The site on this bacterial chemotaxis protein poses a mixed chemical problem: its helices display aliphatic and aromatic side chains beside amides and charges of both signs. A binder has to cover nonpolar surface while making up for any water it strips from the polar groups.

Target sequence: MKEFIEYLTRQIDAGRDDIMALEKDGRQDDADFAKVRTNIYEVCRTVTNALKDRPNAGAGAVKAQLERFRTAWQAALDKAREHGDARNIVVEETKLAALADVAAHFPEADR

Starting binder, a nanobody: DVQLVESGGGLVQPGGSLRLSCAASESLSSILQVAWYRQGPGEQRELVAVIVGDIFINYADSVKGRFTISRDNAKNMVYLLMSNLRPEDTAVYYCNRLEYEPWGQGTQVTVSS

Structure prediction before any mutation:
């Protein structure tokens, strides 16, 4: 868990630097999507910190909550596609891509 | 750039209730999560409650069962309903997108007889 939280923190810090650079260059749409991506790492760190120390929670509860996010955001993406909502399609795709990266770095030892 | 503005603080007696409000100044993208923090005099800011969309809510143990976080998606508002208030709940309360700069000015809650 400690290394996972450090990974999330590095992604948050890098994402905040990217946002500042993009805004400085006047690339506001790109900055907005970088904010969406960075926000996913922030959410995952908060959930991990909230759940990691509970007696019956641990890594399994974190993984289960990440799967609930994936399911909910996939449904939101499907709805955005049904309505032809181009901006929200990109927003939800960005969320799911960041979550997939988080999941790929989730510790797999014993569970 | 979206700003979150706190309001609704005040002076209440122990056992009383308050509802804090967190308003987004402008919606530029989906606000996925909002958290309430508090900071007492000379203390570090601590997480009180968090809401992520409508699928994850968590509270600090010290407020669990007394505080309720909620959101009104139509108004881009998040609320913190504080019940059965205690003197130790006295603090400046902030809402934020999980430690994202800048912080608002906060709203003072004082619980005193």
């Amino acid at each position: 868990m400690k290394e996972f939280i450090e990974y999330l923190t590095r992604q948050i810090d890098a994402g905040r630097d990217d946002i500042m650079a993009l805004e400085k260059d006047g690339r506001q749409d790109d900055a907005d999507f970088a904010k969406v991506r960075t926000n996913i790492y922030e959410v995952c760190r908060t959930v991990t910190n909230a759940l990691k120390d509970r007696p019956n929670a641990g890594a399994g509860a974190v993984k289960a909550q990440l799967e609930r996010f994936r399911t909910a955001w996939q449904a939101a993406l499907d709805k955005a596609r049904e309505h032809g909502d181009a901006r929200n399609i990109v927003v939800e795709e960005t969320k799911l891509a960041a979550l997939a990266d988080v999941a790929a770095h989730f510790p797999e030892a014993d569970r | 750039d979206v700003q979150l503005v706190e309001s609704g603080g005040g002076l209440v007696q122990p056992g009383g209730s308050l509802r804090l409000s967190c308003a987004a100044s402008e919606s530029l993208s989906s606000i996925l999560q909002v958290a309430w923090y508090r900071q007492g005099p000379g203390e570090q800011r601590e997480l009180v409650a968090v809401i992520v969309g409508d699928i994850f809510i968590n509270y600090a143990d010290s407020v669990k069962g007394r505080f309720t976080i909620s959101r009104d998606n139509a108004k881009n508002m998040v609320y913190l309903l504080m019940s059965n208030l205690r003197p130790e709940d006295t603090a400046v309360y902030y809402c934020n997108r999980l430690e994202y700069e800048p912080w608002g000015q906060g709203t003072q809650v004082t619980v005193s007889s």

Numbering runs sequentially along each chain, with no antibody scheme. All structures and outcomes are computed, and none is measured in the lab.

In the starting model, the binder's CDR2 lies against target residues including Val43, Val47 and Phe69. CDR1 reaches target Asn39, Val43 and Trp73, and CDR3 meets target Glu42, Val43 and Thr46. Each mutant is built on and compared with the incumbent, the best design so far.

## Phe56 to Leu, Asn58 to Ser

Both swaps fall in CDR2, where Phe56 rests against target Val47, Gln65 and Phe69, and Asn58 against target Ala50. Predicted binding drops sharply with this pair, and the starting design stays. The mutant cannot be placed reliably on the target. Two smaller side chains may leave too little contact, though this mutant cannot apportion the blame.

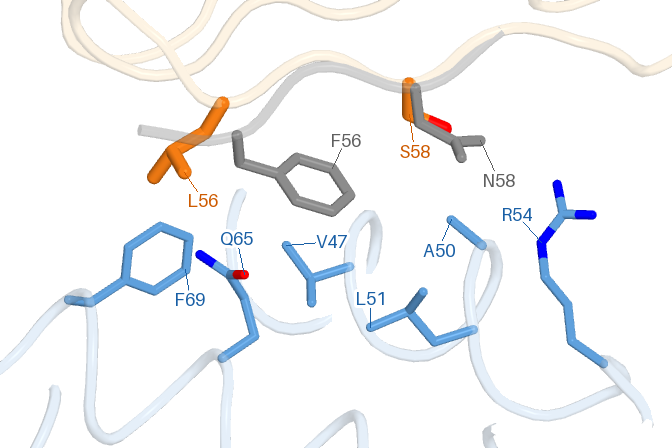
Phe56 to Leu and Asn58 to Ser, laid onto the incumbent's pose near target Val47, Ala50 and Phe69, with old side chains gray, new ones orange and target residues blue. Each close-up shows one of several predicted models, with close polar atoms joined by dashes; some don't hold up in repeat predictions, and the text doesn't count them.

## Leu32 to Pro

Leu32 in CDR1 touches target Val43 and Trp73. For binding, the swap is predicted to be about neutral, and it is not kept. The binder adopts a different pose, with Pro32 against target Ala72 and Trp73, perhaps trading one nonpolar contact for a comparable one.

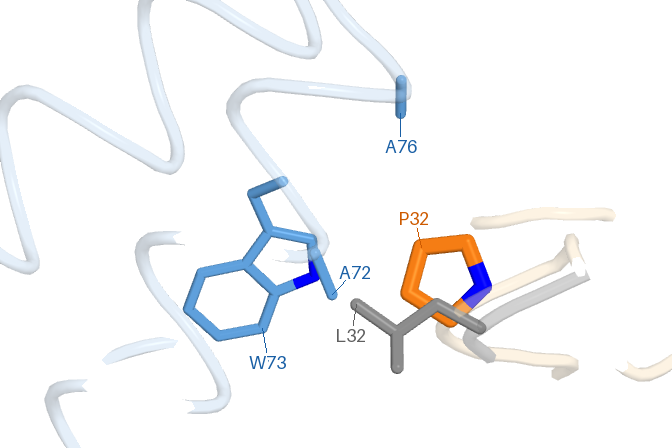
Leu32 to Pro near target Ala72 and Trp73, with the old binder laid onto the new pose.

## Asn58 to Gly

This swap removes the CDR2 side chain that meets target Ala50. The result is a large loss of predicted affinity, so Asn58 stays. No dependable pose emerges; the lost contact and glycine's extra backbone freedom could both contribute.

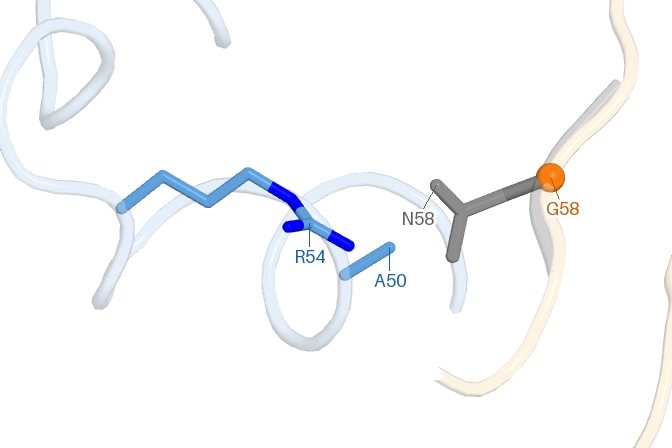
Asn58 to Gly, laid onto the incumbent's pose beside target Ala50 and Arg54.

## Leu32 to Ile, Arg97 to His

Binder Leu32 lies against target Val43 and Trp73, while Arg97 in CDR3 only grazes target Glu42. The binding outlook is likely neutral in the model, and the incumbent stands. Ile32 meets target Asn39, Ile40 and Lys95, and His97 has no stable partner. Position 32 seems able to find alternative contacts for a modest aliphatic side chain.

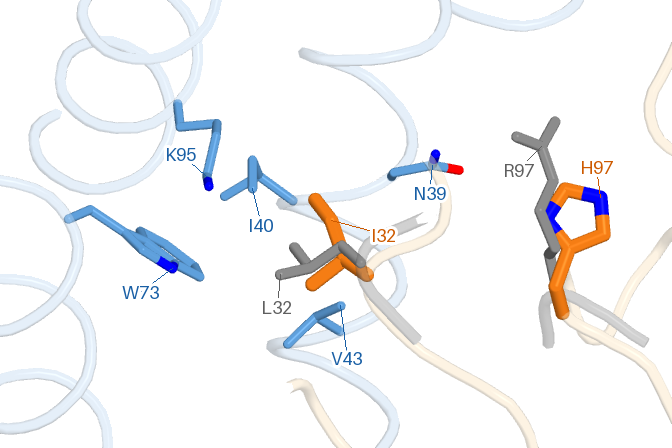
Leu32 to Ile and Arg97 to His, with target Asn39, Ile40, Val43, Trp73 and Lys95.

## Leu32 to Tyr

A phenol ring replaces the binder leucine beside target Val43 and Trp73. Modelled binding drops, and the swap is discarded. Tyr32 lies against target Val36, Asn39 and Lys95, while binder Tyr100 gains hydrogen bonds to the backbone of target Lys35 and Asn39. These added contacts do not explain the loss, though the ring may be too bulky for leucine's place.

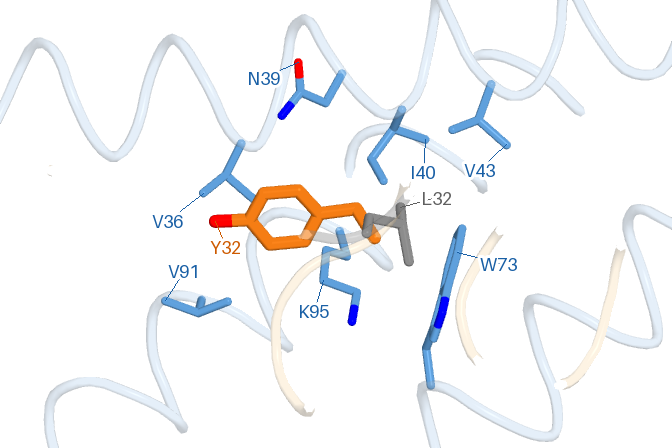
Leu32 to Tyr among target Val36, Asn39, Val43, Trp73 and Lys95.

## Tyr100 to Arg

Tyr100 in CDR3 makes only glancing contact with target Ile19, Lys35 and Glu42. For predicted binding, the swap is beneficial, and this mutant becomes the incumbent. Arg100 forms a salt bridge with target Glu42. A long, positively charged side chain probably suits that carboxylate better than a loosely placed ring does.

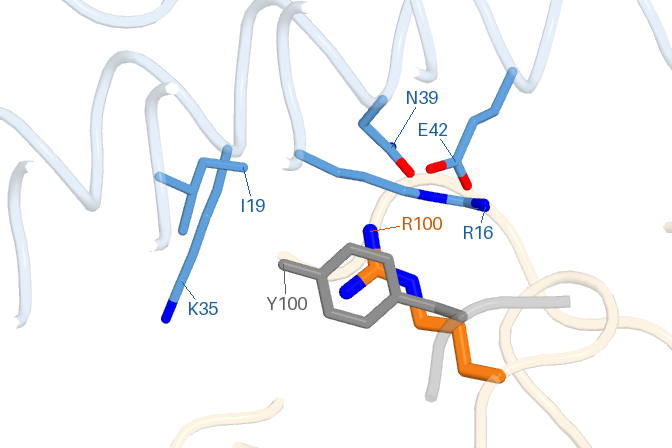
Tyr100 to Arg with target Ile19, Lys35 and Glu42.

## Phe56 to Tyr

In the new incumbent, binder Phe56 sits among target Val47, Leu51, Gln65 and Phe69. Adding a hydroxyl brings a large loss of predicted affinity, and Phe56 stays. The model finds no convincing pose. Plausibly, the hydroxyl would shed water in this mostly nonpolar patch without gaining a hydrogen-bond partner.

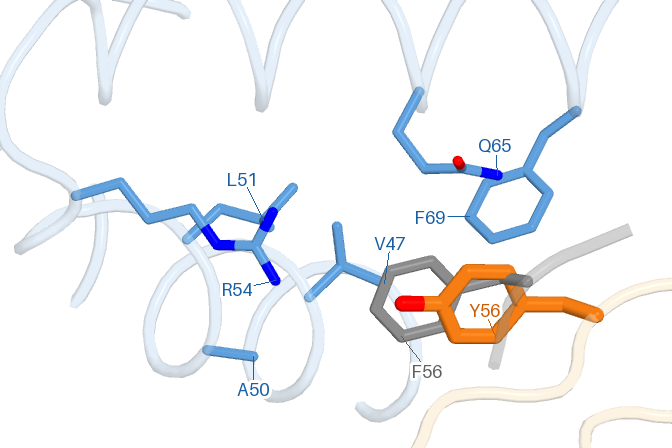
Phe56 to Tyr with target Val47, Leu51, Gln65 and Phe69.

## Val52 to Glu

Val52 in CDR2 nestles against target Val43 and Phe69. The computed binding outlook is strongly negative, so the incumbent holds. There is no trustworthy pose to inspect, but burying a carboxylate against these hydrophobic side chains is likely to be costly.

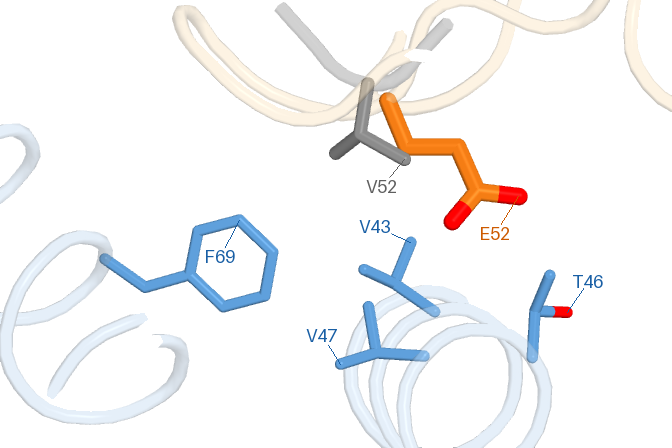
Val52 to Glu beside target Val43 and Phe69.

## Leu32 to Phe, Arg100 to Asp

Binder Leu32 touches target Val43 and Trp73, and binder Arg100 pairs with target Glu42. Given both swaps, predicted binding falls steeply, and neither is kept. The mutant's placement is uncertain. Asp100 would put an acid near target Glu42, and Phe32 may share tyrosine's problem of bulk, but the effects cannot be separated.

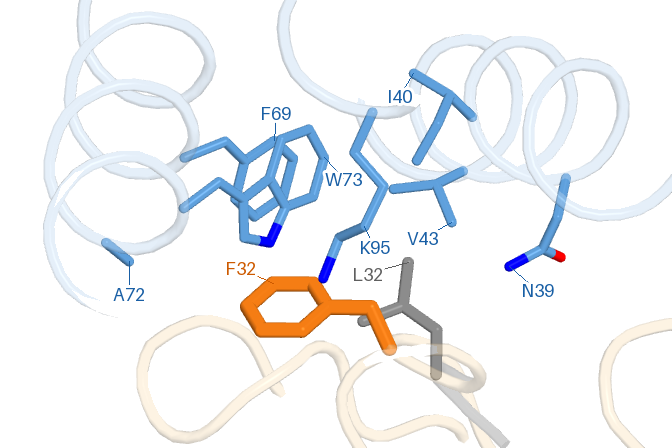
Leu32 to Phe near target Asn39, Val43 and Trp73.

## Gly53 to Glu, Leu98 to Pro

Gly53 in CDR2 has no lasting contact with the target, while Leu98 in CDR3 leans on target Glu42 and Thr46. The pair is predicted to benefit binding, and both swaps join Arg100 in the incumbent.

Glu53 lies against target Trp73, hydrogen-bonds to it and forms a salt bridge with target Lys95. Pro98 merely brushes target Thr46. Elsewhere, binder Gln33 moves its hydrogen bond from target Asn39 to Thr46, binder Leu32 leaves target Trp73, and binder Arg100 comes near the like charge of target Arg16. The glutamate's new partners are an appealing explanation, but neither swap is tested alone.

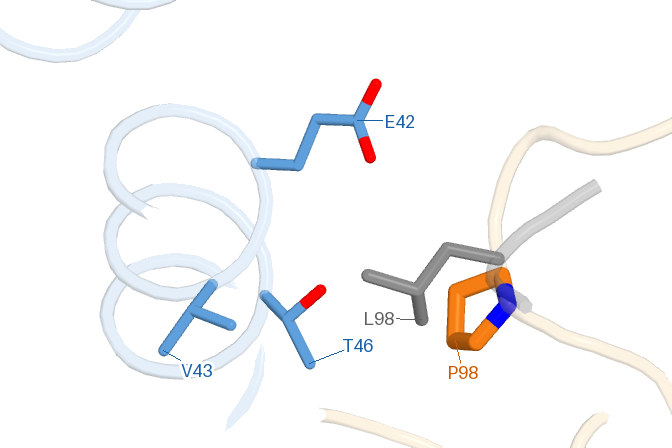
Leu98 to Pro with target Glu42, Val43 and Thr46.

## Glu99 to His, Arg100 to Tyr

These CDR3 neighbours form salt bridges, Glu99 with target Arg45 and Arg100 with target Glu42. Arg100 also hydrogen-bonds to target Asn39. The mutant shows a loss of predicted affinity and is set aside. His99 only skims target Arg16 and Arg45, as Tyr100 does target Asn39 and Glu42. Losing the complementary charges is the likely cost.

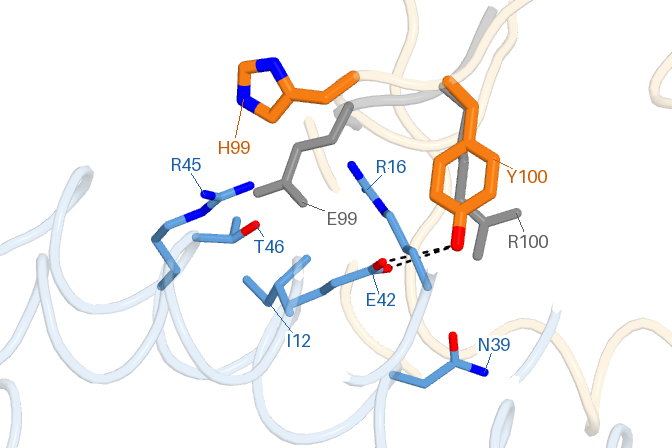
Glu99 to His and Arg100 to Tyr with target Arg16, Asn39, Glu42 and Arg45.

## Gln33 to Met, Phe56 to Met

Gln33 in CDR1 touches target Val43 and hydrogen-bonds to target Thr46; binder Phe56 covers target Val47, Ala50, Leu51, Gln65 and Phe69. The modelled binding outlook is negative, and the incumbent remains. Met33 keeps both neighbours but lacks the hydrogen bond, and Met56 no longer reaches target Ala50 or Leu51. Binder Val50 also loses target Thr46. Either swap could be responsible.

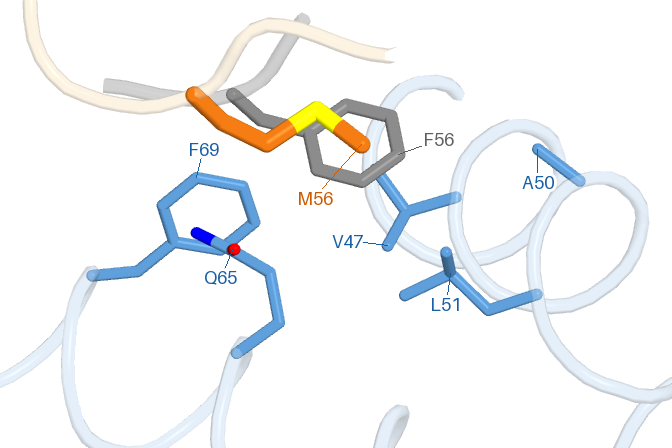
Phe56 to Met with target Val47, Ala50, Leu51 and Phe69.

## Asn58 to Leu

Binder Asn58 now touches target Ala50 and hydrogen-bonds to target Arg54. With leucine there, expected binding drops, so Asn58 stays. Leu58 contacts both residues, but its side chain cannot hydrogen-bond. Although binder Tyr59 and Asp61 gain polar contacts with target Arg54, binder Phe56 loses target Ala50 and Leu51. Asparagine may help seat CDR2 in a way that neither leucine nor glycine can.

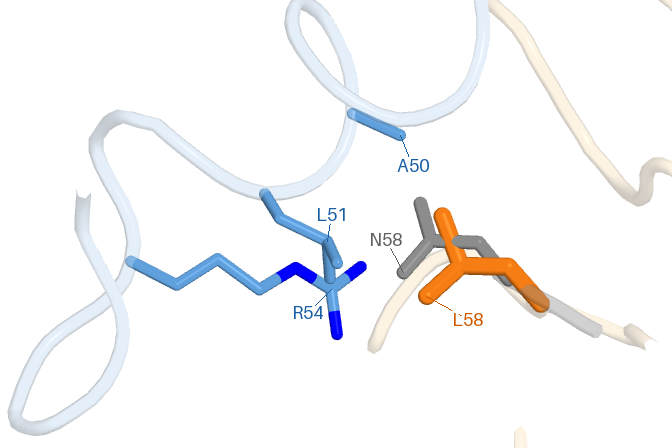
Asn58 to Leu beside target Ala50, Leu51 and Arg54.

## Leu32 to Pro, Phe56 to Trp

Binder Leu32 now rests on target Asn39 and Val43, and binder Phe56 occupies the patch around target Val47 and Phe69. For computed binding, the pair is beneficial, and both swaps enter the incumbent.

Pro32 keeps leucine's partners, while Trp56 covers target Val47, Ala50, Gln65 and Phe69. Binder Glu99 gains a hydrogen bond to target Asn49, and binder Arg100 loses its bond to target Asn39. The broad indole may fill the patch well without tyrosine's protruding hydroxyl, and proline may stiffen CDR1. Proline's earlier neutral result comes from a different background, so the credit remains with the pair.

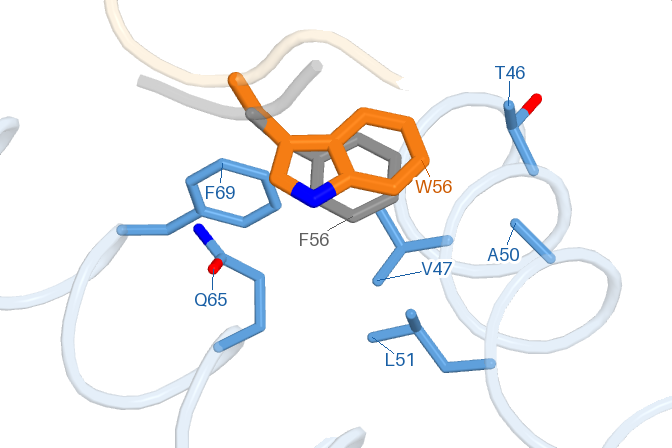
Phe56 to Trp with target Val47, Ala50, Gln65 and Phe69.

## Arg100 to Ser

Binder Arg100 bridges to target Glu42 while lying against the similarly charged target Arg16. The swap gives a loss of predicted affinity and is not kept. Ser100 makes no consistent target contact, which suggests that arginine's reach and salt bridge outweigh the nearby repulsion.

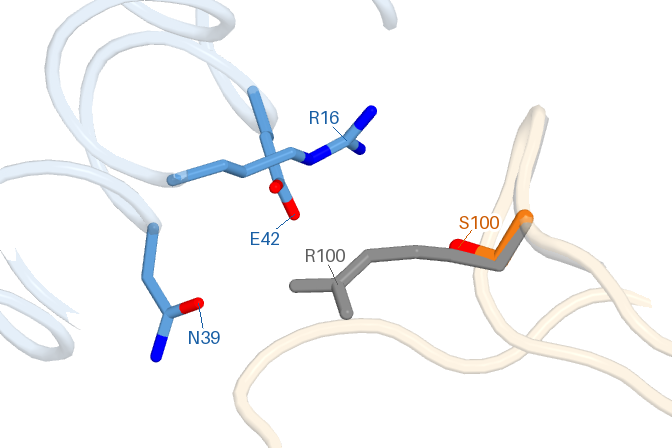
Arg100 to Ser with target Arg16, Asn39 and Glu42.

## Glu53 to Leu, Glu99 to Arg

Binder Glu53 engages target Trp73 and Lys95, and binder Glu99 engages target Arg45 and Asn49. The predicted binding outlook is strongly negative, and the incumbent is unchanged. No reliable complex emerges. Both salt bridges are forfeited and Arg99 would face target Arg45, a likely combined cause.

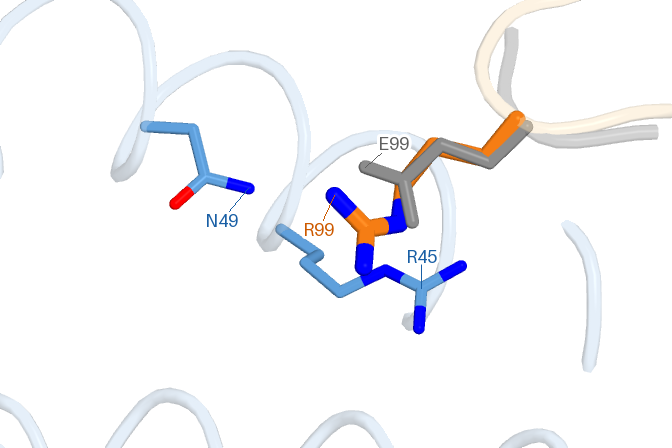
Glu99 to Arg beside target Arg45 and Asn49.

## What the target wants

The best design is the incumbent from the Leu32 to Pro, Phe56 to Trp mutant, which also carries Gly53 to Glu, Leu98 to Pro and Tyr100 to Arg. Its predicted binding is far better than that of the starting design.

Final sequence: DVQLVESGGGLVQPGGSLRLSCAASESLSSIPQVAWYRQGPGEQRELVAVIVEDIWINYADSVKGRFTISRDNAKNMVYLLMSNLRPEDTAVYYCNRPEREPWGQGTQVTVSS

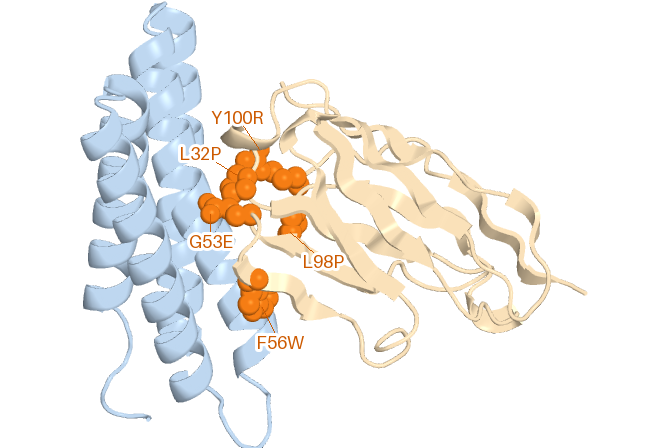
The whole final complex, with the target pale blue, the binder pale orange and the side chains that differ from the start as orange spheres.

The predictions favor a nonpolar CDR2 core, with binder Val52 on target Val43 and Phe69, binder Ile55 on target Phe69, Ala72 and Trp73, and tryptophan or phenylalanine at binder position 56 over target Val47 and Phe69. Binder position 32 accepts proline or a modest aliphatic side chain.

Around that core, they favor matched polar partners. The clearest case, supported by single swaps, is binder Arg100 opposite target Glu42. Asparagine is the preferred residue of those tried at binder position 58, near target Arg54. Paired swaps give less direct support to binder Glu53 beside target Trp73 and Lys95, binder Glu99 beside target Arg45 and Asn49, and binder Gln33 at target Thr46.

On the binder, the predictions argue against an acid at 52, tyrosine at 56 and an aromatic ring at 32, and against giving up Asn58 or the charges that pair with the target.